The target was a DUF1311 domain-containing protein from Paracoccus.

Target sequence: MWHWTIALITIAAVPALAEEADYDPRFLAACLYHMEGEAARAGCIGIGAQVCLDSERTDSAQRMAGCYAAEHDDWQARQDAGLAGLREKHKAPDMLTDGLAARQVWAADLCGAYALTVTDGGETLEVAREECLMRETAHAALTLEPYVPVEREE

Starting binder sequence: MTLDELLDRYEDGEVGSHVATAVRYFRRGFRAELEGFEFDPSSPASRRLVERAARFLEDFPGSDSPEARALIEELRARLAE

The predicted pose of the binder on its target:
Amino acid sequence: MWHWTIALITIAAVPALAEEADYDPRFLAACLYHMEGEAARAGCIGIGAQVCLDSERTDSAQRMAGCYAAEHDDWQARQDAGLAGLREKHKAPDMLTDGLAARQVWAADLCGAYALTVTDGGETLEVAREECLMRETAHAALTLEPYVPVEREE
Amino acid sequence: MTLDELLDRYEDGEVGSHVATAVRYFRRGFRAELEGFEFDPSSPASRRLVERAARFLEDFPGSDSPEARALIEELRARLAE
């Protein structure tokens, strides 16, 4: 008995990119566009991840964690934009960068401890951890949102 | 029927429905404004809230589904009163 194991070229990566419909950033963007004030916009946290979780393709704990990781990345980009805008005009820009770095360390430790607690170290540990990280990053991004550079019209 | 009761009907739709998700998140974001809300066609604030609901659903991905169209049409009909 023997099997052919064909070395796969990079073709496999292309189909995965074409079928990334599980996380659609338009849901979060539409939600945030229509909400006014930080409290209402905080209600949008998780909307993109939720639609991703509801997909038939999301059929494992690893893929569920991927949904939260994808929205986490979306919020991270928003946080980065707000930080960049605030740093340009802040009198102590290194304080801001250092403060967010410290917050990220805190969030990693908190979310790790939270995930172990709620899953008892089981197979959904990474799902709980990524959801926690998504929410922590979202709150930082929303705090910094007023400083995101506004594109000029005209 | 109140706006809240109308939205209940669509939020309790099938699991994984984009319309149900949109309704849930709209209600989450406008909870204070929706509490005790009764549509009053003579009130600009009342009309603005219904208009926001309609626009939110229209911008939401999947807004061309029959369920989304039905809800949007009902909201727009109330705005035409």
């Amino acid at each position: 008995m023997w099997h052919w194991t064909i070395a796969l070229i990079t073709i496999a990566a292309v189909p995965a990119l074409a079928e990334e419909a599980d996380y659609d950033p338009r849901f979060l963007a539409a939600c945030l566009y229509h909400m006014e004030g930080e409290a209402a916009r905080a209600g949008c946290i998780g909307i993109g991840a939720q639609v991703c979780l509801d997909s038939e393709r999301t059929d494992s704990a690893q893929r569920m964690a991927g949904c939260y990781a994808a929205e986490h990345d979306d919020w991270q980009a928003r946080q980065d934009a707000g930080l960049a805008g605030l740093r340009e005009k802040h009198k102590a820009p290194d304080m801001l960068t250092d403060g967010l770095a410290a917050r990220q360390v805190w969030a990693a430790d908190l979310c790790g401890a939270y995930a172990l607690t709620v899953t008892d170290g089981g197979e959904t540990l990474e799902v709980a951890r990524e959801e926690c990280l998504m929410r922590e990053t979202a709150h930082a991004a929303l705090t910094l949102e007023p400083y995101v550079p506004v594109e000029r019209e005209e | 029927m109140t706006l809240d009761e109308l939205l209940d009907r669509y939020e309790d739709g099938e699991v994984g429905s984009h319309v149900a998700t949109a309704v849930r998140y709209f209600r989450r974001g406008f909870r204070a404004e929706l509490e005790g809300f009764e549509f009053d066609p003579s009130s600009p604030a009342s009309r603005r809230l219904v208009e926001r609901a309609a626009r939110f659903l229209e911008d939401f991905p999947g807004s061309d589904s029959p369920e989304a169209r039905a809800l949007i049409e009902e909201l727009r009909a109330r705005l035409a009163e």

All structures and outcomes here were computed by a predictive model, not measured in an assay.

## Candidate 1: positions 28 and 55

The binder was mutated from R to F at position 28, in helix 2, and from R to K at position 55, in helix 3. The predicted effect was negative, so the parent sequence stayed. F28 still lay against target G43 but lacked arginine's hydrogen bond to its backbone, while either residue at 55 only grazed target H34. Neither mutation could be blamed alone.

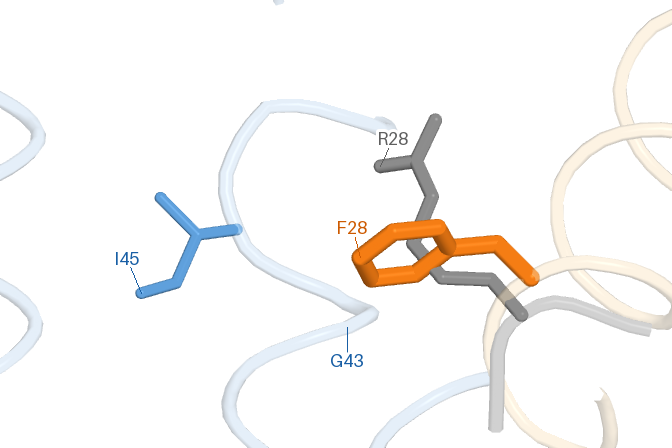
R to F at position 28 beside target G43 and I45, with the old side chain gray, the new one orange and target residues blue. These views use one predicted model apiece and draw its polar contacts as dashes; the description keeps to bonds found in a majority of the models.

## Candidate 2: positions 11 and 25

E to G at position 11, in helix 1, with Y to F at position 25, in helix 2, was predicted to bind more weakly and was dropped. Position 11 had no steady target contact either way. F25 retained packing against target C44, G46 and I47 and added Q50, but lost the hydrogen bonds to the G46 and I47 backbone. The missing hydroxyl was a plausible cause, though glycine could also have loosened helix 1.

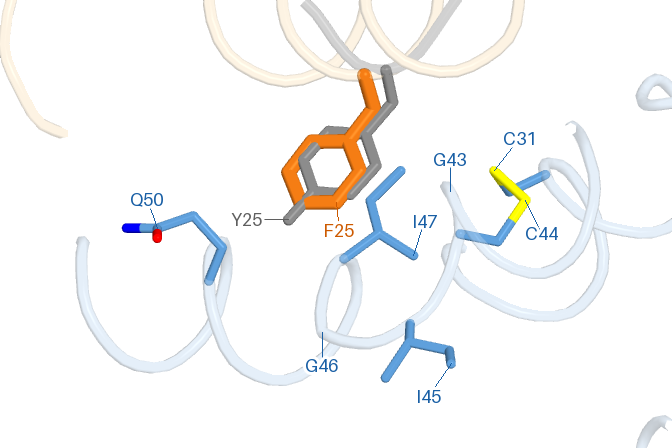
Y to F at position 25, with target C44, G46, I47 and Q50.

## Candidate 3: position 25

Y to R at position 25 had a strongly negative predicted effect and was rejected. Tyrosine had rested against target C44, G46 and I47, whereas arginine could not be placed reliably. A flexible, charged side chain probably made a poor substitute for the ring.

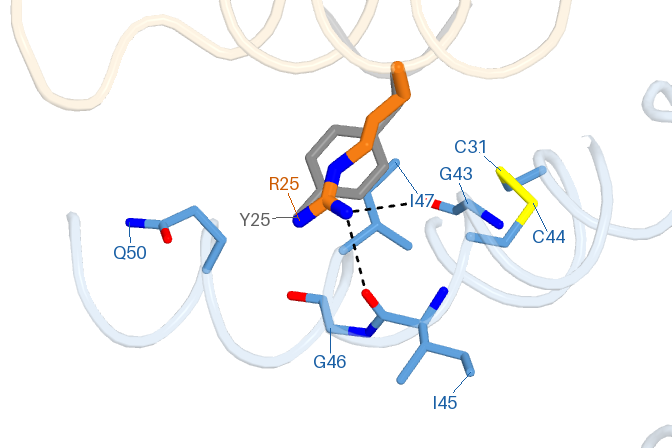
Y to R at position 25, with target C44, G46 and I47.

## Candidate 4: position 55

With R to D at position 55, the binder was predicted to bind more tightly, and it became the parent sequence. Both residues merely brushed target H34, so the contacts did not explain the benefit of reversing the charge.

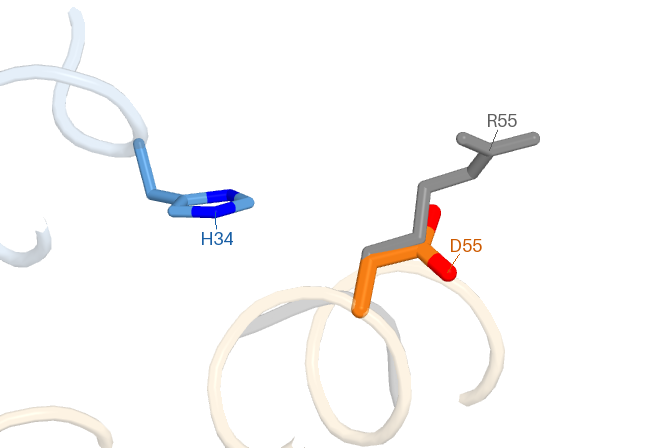
R to D at position 55, near target H34.

## Candidate 5: position 30

The predicted effect of F to N at position 30, in helix 2, was positive, and the mutation was kept. Phenylalanine had packed against target M35, while asparagine only skimmed M35 and A40. Binder F26 took up packing on target M35, and binder Y25 reached target Q50, although binder T21 lost target I47 and V51. The smaller residue may have let the helix settle differently.

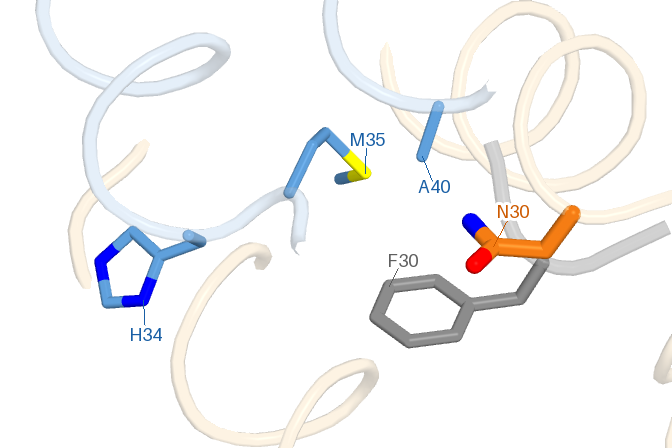
F to N at position 30, with target H34, M35 and A40.

## Candidate 6: position 26

F to E at position 26, in helix 2, was predicted to bind much more weakly and was discarded. The ring had covered target M35, and the glutamate had no dependable placement. A charge probably suited that hydrophobic contact poorly.

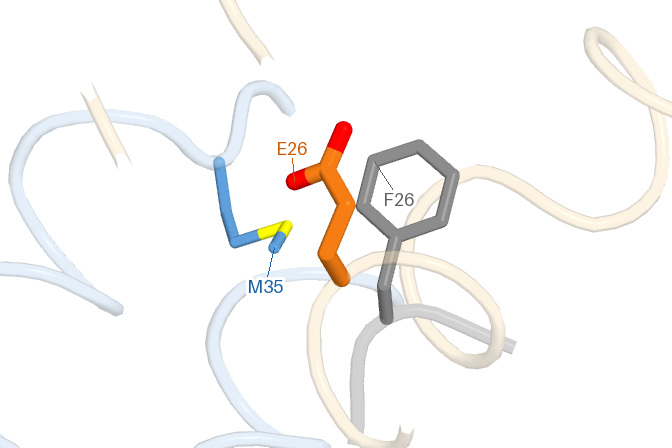
F to E at position 26, beside target M35.

## Candidate 7: positions 26 and 52

This candidate paired F to M at position 26 with R to K at position 52, in helix 3. The predicted effect was strongly negative, and neither was kept. M26 still met target M35. Binder R52 had packed against target H34 and E36 and formed a salt bridge with E36, but lysine scarcely reached H34. Its shorter reach may have mattered, as may the loss of the ring at 26.

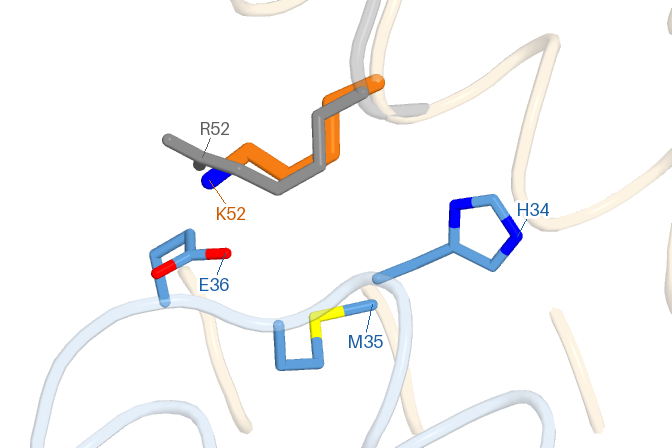
R to K at position 52, with target H34, M35 and E36.

## Candidate 8: position 29

G to S at position 29, in helix 2, gave tighter predicted binding and entered the parent sequence. Glycine had hardly touched the target. Serine nestled against target M35 and A40 and hydrogen-bonded to the A40 backbone, while binder R28 gained bonds to the backbone of target G43 and I45. A small hydroxyl-bearing side chain apparently fitted the available space.

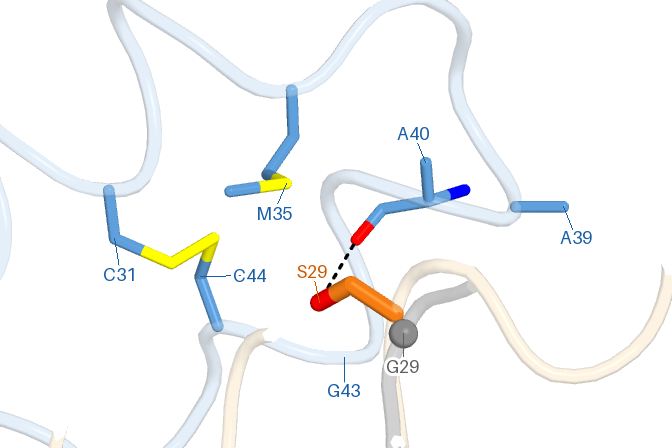
G to S at position 29, with target M35, A39, A40 and G43.

## Candidate 9: position 81

E to Q at position 81, the binder's last residue, left predicted binding about the same and was not adopted. Neither side chain made a lasting contact with the target.

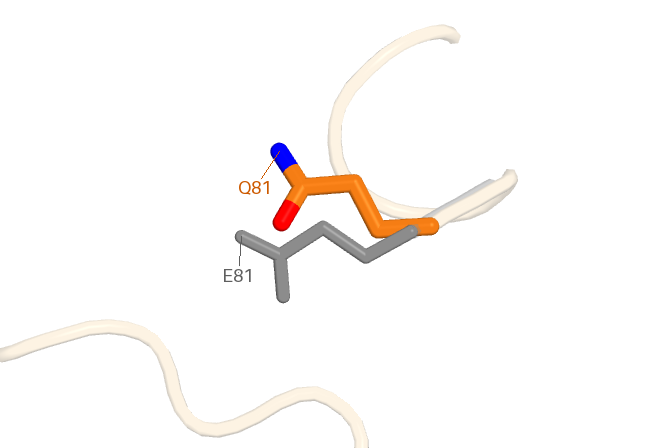
E to Q at position 81, with no target residue close enough to draw.

## Candidate 10: position 56

For F to L at position 56, in helix 3, the predicted effect was neutral, and phenylalanine stayed. Leucine held on to target A30 and H34 but lost C31 and M35. New packing and a backbone hydrogen bond from binder D55 to target H34 may have compensated.

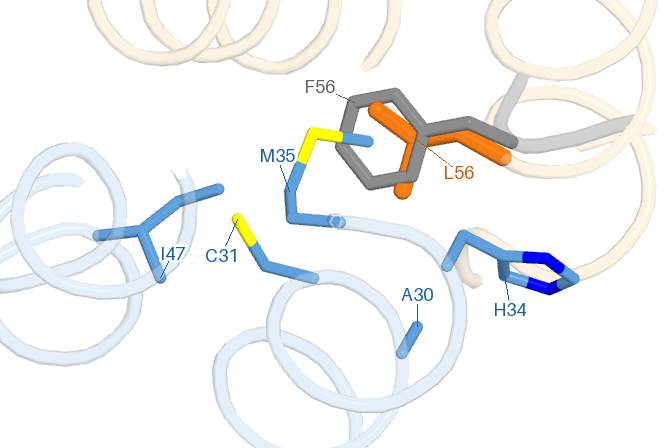
F to L at position 56, with target A30, C31, H34 and M35.

## Candidate 11: positions 18 and 29

Combining H to V at position 18 with S to R at position 29, both in helix 2, made predicted binding far weaker, and the pair was dropped. H18 had contacted target F27, and S29 target M35 and A40, but neither replacement could be positioned with confidence. Arginine may have been too large for serine's site, though its effect was not isolated.

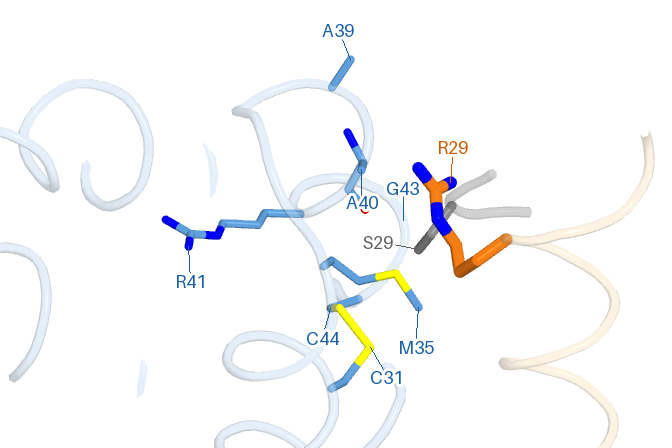
S to R at position 29, with target M35, A40 and G43.

## Candidate 12: positions 56 and 59

F to Y at position 56 and D to V at position 59, both in helix 3, had a strongly negative predicted effect and were rejected. Y56 kept target C31, H34 and M35 but lost A30. V59 still touched target H34, without aspartate's hydrogen bond. Either that lost bond or the added hydroxyl in a largely nonpolar site could have been responsible.

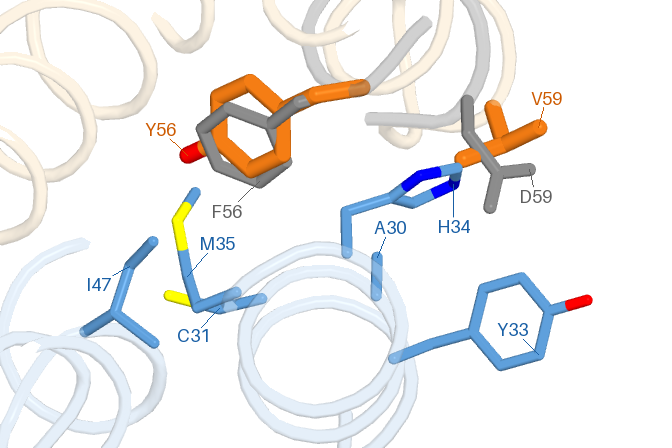
F to Y at position 56 and D to V at position 59, with target A30, C31, H34 and M35.

## Candidate 13: position 29

The candidate with S to F at position 29 was predicted to bind much more weakly, so serine remained. The ring contacted target C31, M35, G43 and C44, but the hydrogen bond to A40 disappeared. Binder Y25 also lost packing on target G46 and Q50, and binder F26 lost target M35. The extra bulk seemed to gain contacts by displacing its neighbours.

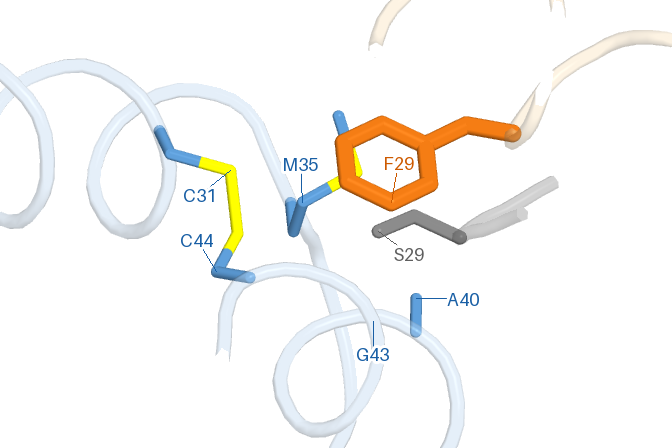
S to F at position 29, with target C31, M35, A40, G43 and C44.

## Candidate 14: position 25

Y to N at position 25 had a negative predicted effect and was set aside. Of tyrosine's packing against target C44, G46, I47 and Q50, only the I47 contact survived, and the bond to the G46 backbone was gone. Asparagine, although polar, was probably too short to do the same work.

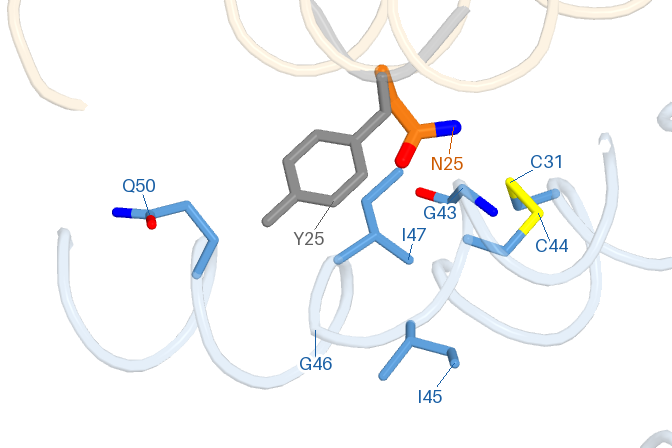
Y to N at position 25, with target C44, G46, I47 and Q50.

## Candidate 15: position 28

Predicted binding was essentially unchanged by R to H at position 28, and the parent sequence stood. Histidine leaned on target G43 in place of arginine's hydrogen bonds to the G43 and I45 backbone. Those bonds may have been worth little, or their loss was offset by less repulsion from nearby target R135.

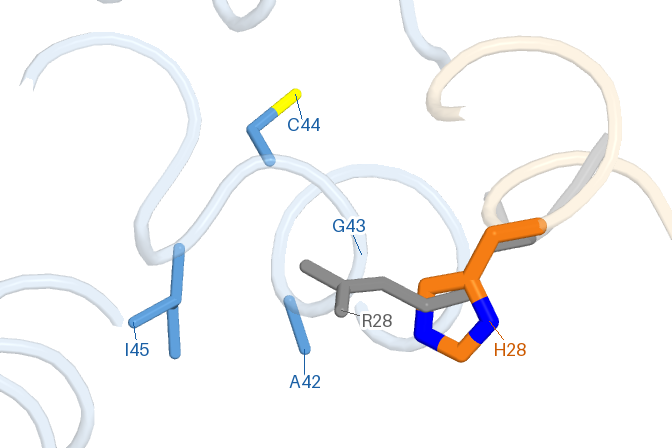
R to H at position 28, with target G43 and I45.

## Candidate 16: positions 29 and 60

S to L at position 29 came with F to H at position 60, in the loop after helix 3. The predicted effect was strongly negative, and both were discarded. L29 met target M35, G43 and C44 but lacked the bond to A40, while binder F26 lost its packing and R28 its hydrogen bonds. H60 kept target F27 and exchanged I47 for A30. Crowding at 29 was again plausible, but histidine could have contributed.

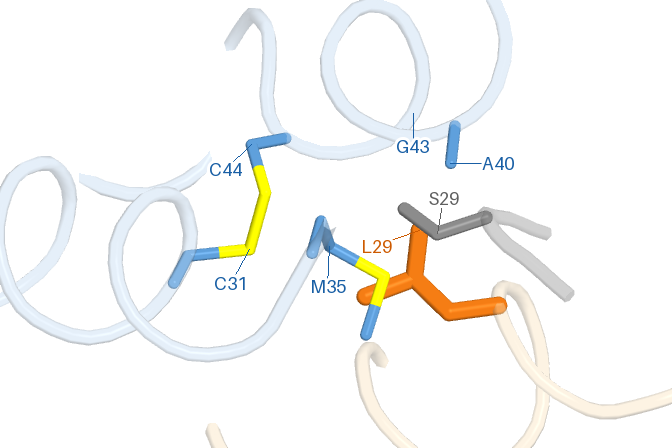
S to L at position 29, with target M35, A40, G43 and C44.

## Candidate 17: positions 18 and 60

H to I at position 18 together with F to V at position 60 was predicted to bind more tightly, and both joined the parent sequence. Each position still packed against target F27, though V60 no longer reached target I47. Binder T21 and R24 gained packing on target Q50, with R24 also hydrogen-bonding to it. Branched aliphatic residues around F27 may have seated helix 2 better, but the credit belonged to the pair.

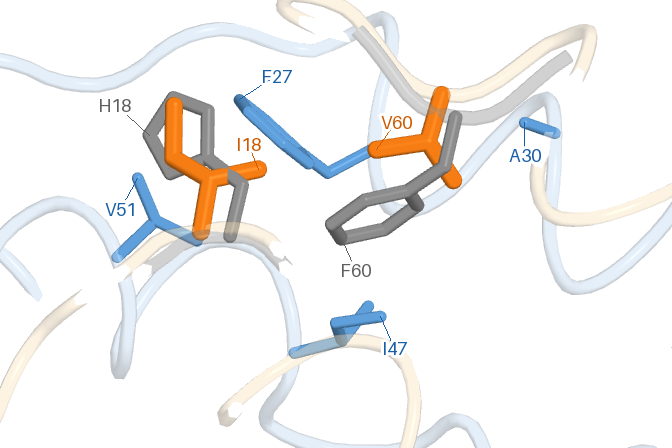
H to I at position 18 and F to V at position 60, with target F27, A30, I47 and V51.

## Candidate 18: position 72

I to A at position 72, in helix 4, weakened predicted binding and was not kept. Neither residue steadily touched the target, yet binder R24 lost its hold on target Q50. The smaller side chain may have acted indirectly, through the binder's own packing.

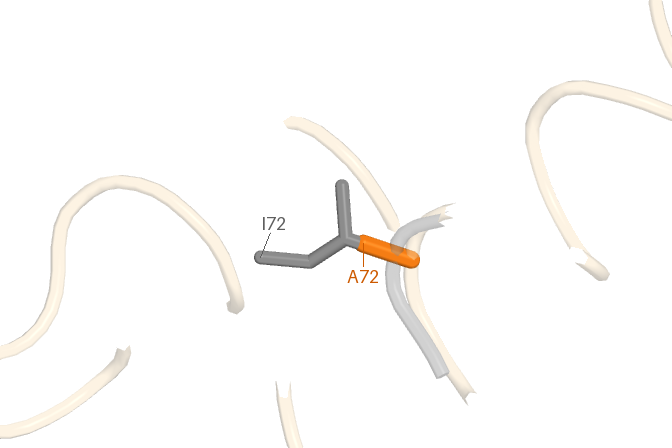
I to A at position 72, with no target residue near enough to show.

## Candidate 19: position 28

R to K at position 28 made no appreciable predicted difference, so arginine was retained. Lysine only grazed target G43 and I45, where arginine had bonded to the backbone, and binder R48 gained a salt bridge with target E36. Arginine's hydrogen bonds again appeared replaceable.

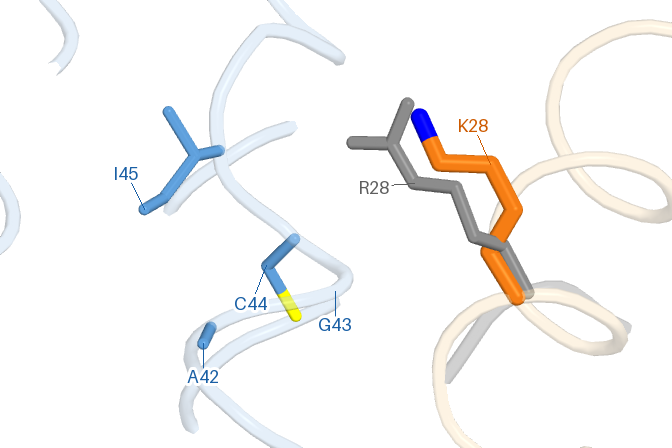
R to K at position 28, with target G43 and I45.

## The resulting design

Candidate 17 was the best overall and was predicted to bind far more tightly than the starting binder, with a confidently modelled interface. It carried H to I at position 18, G to S at position 29, F to N at position 30, R to D at position 55 and F to V at position 60.

Final binder sequence: MTLDELLDRYEDGEVGSIVATAVRYFRRSNRAELEGFEFDPSSPASRRLVERAADFLEDVPGSDSPEARALIEELRARLAE

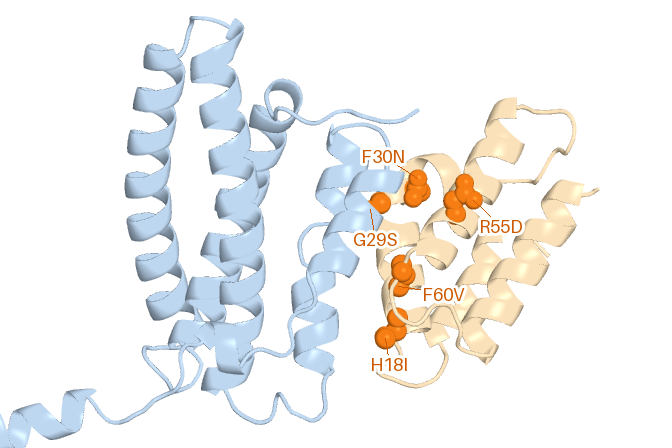
The final complex, with the target pale blue, the binder pale orange and side chains that differ from the start as orange spheres.

## What the predictions favored

On binder helix 2, the predictions favored tyrosine at 25, with its ring against target C44, G46, I47 and Q50 and a hydrogen bond to the G46 backbone. They also favored phenylalanine at 26 against target M35, a small serine at 29 bonding to the backbone of target A40, and asparagine over phenylalanine at 30. Binder T21 and R24 engaged target Q50, while position 28 accepted arginine, histidine or lysine.

On helix 3, the favored design paired binder R52 with target E36 and binder D59 with target H34, although neither position was mutated alone. Position 56 took hydrophobic phenylalanine or leucine, and aspartate was preferred to arginine at 55. Nonpolar I18, V60 and P61 of the binder gathered around target F27.

The predictions argued against replacing Y25, putting an acidic residue at 26, adding bulk at 29 or trimming I72 to alanine. Seemingly conservative changes, such as lysine at 52 or tyrosine at 56, also warranted caution, since each belonged to a pair predicted to bind much more weakly.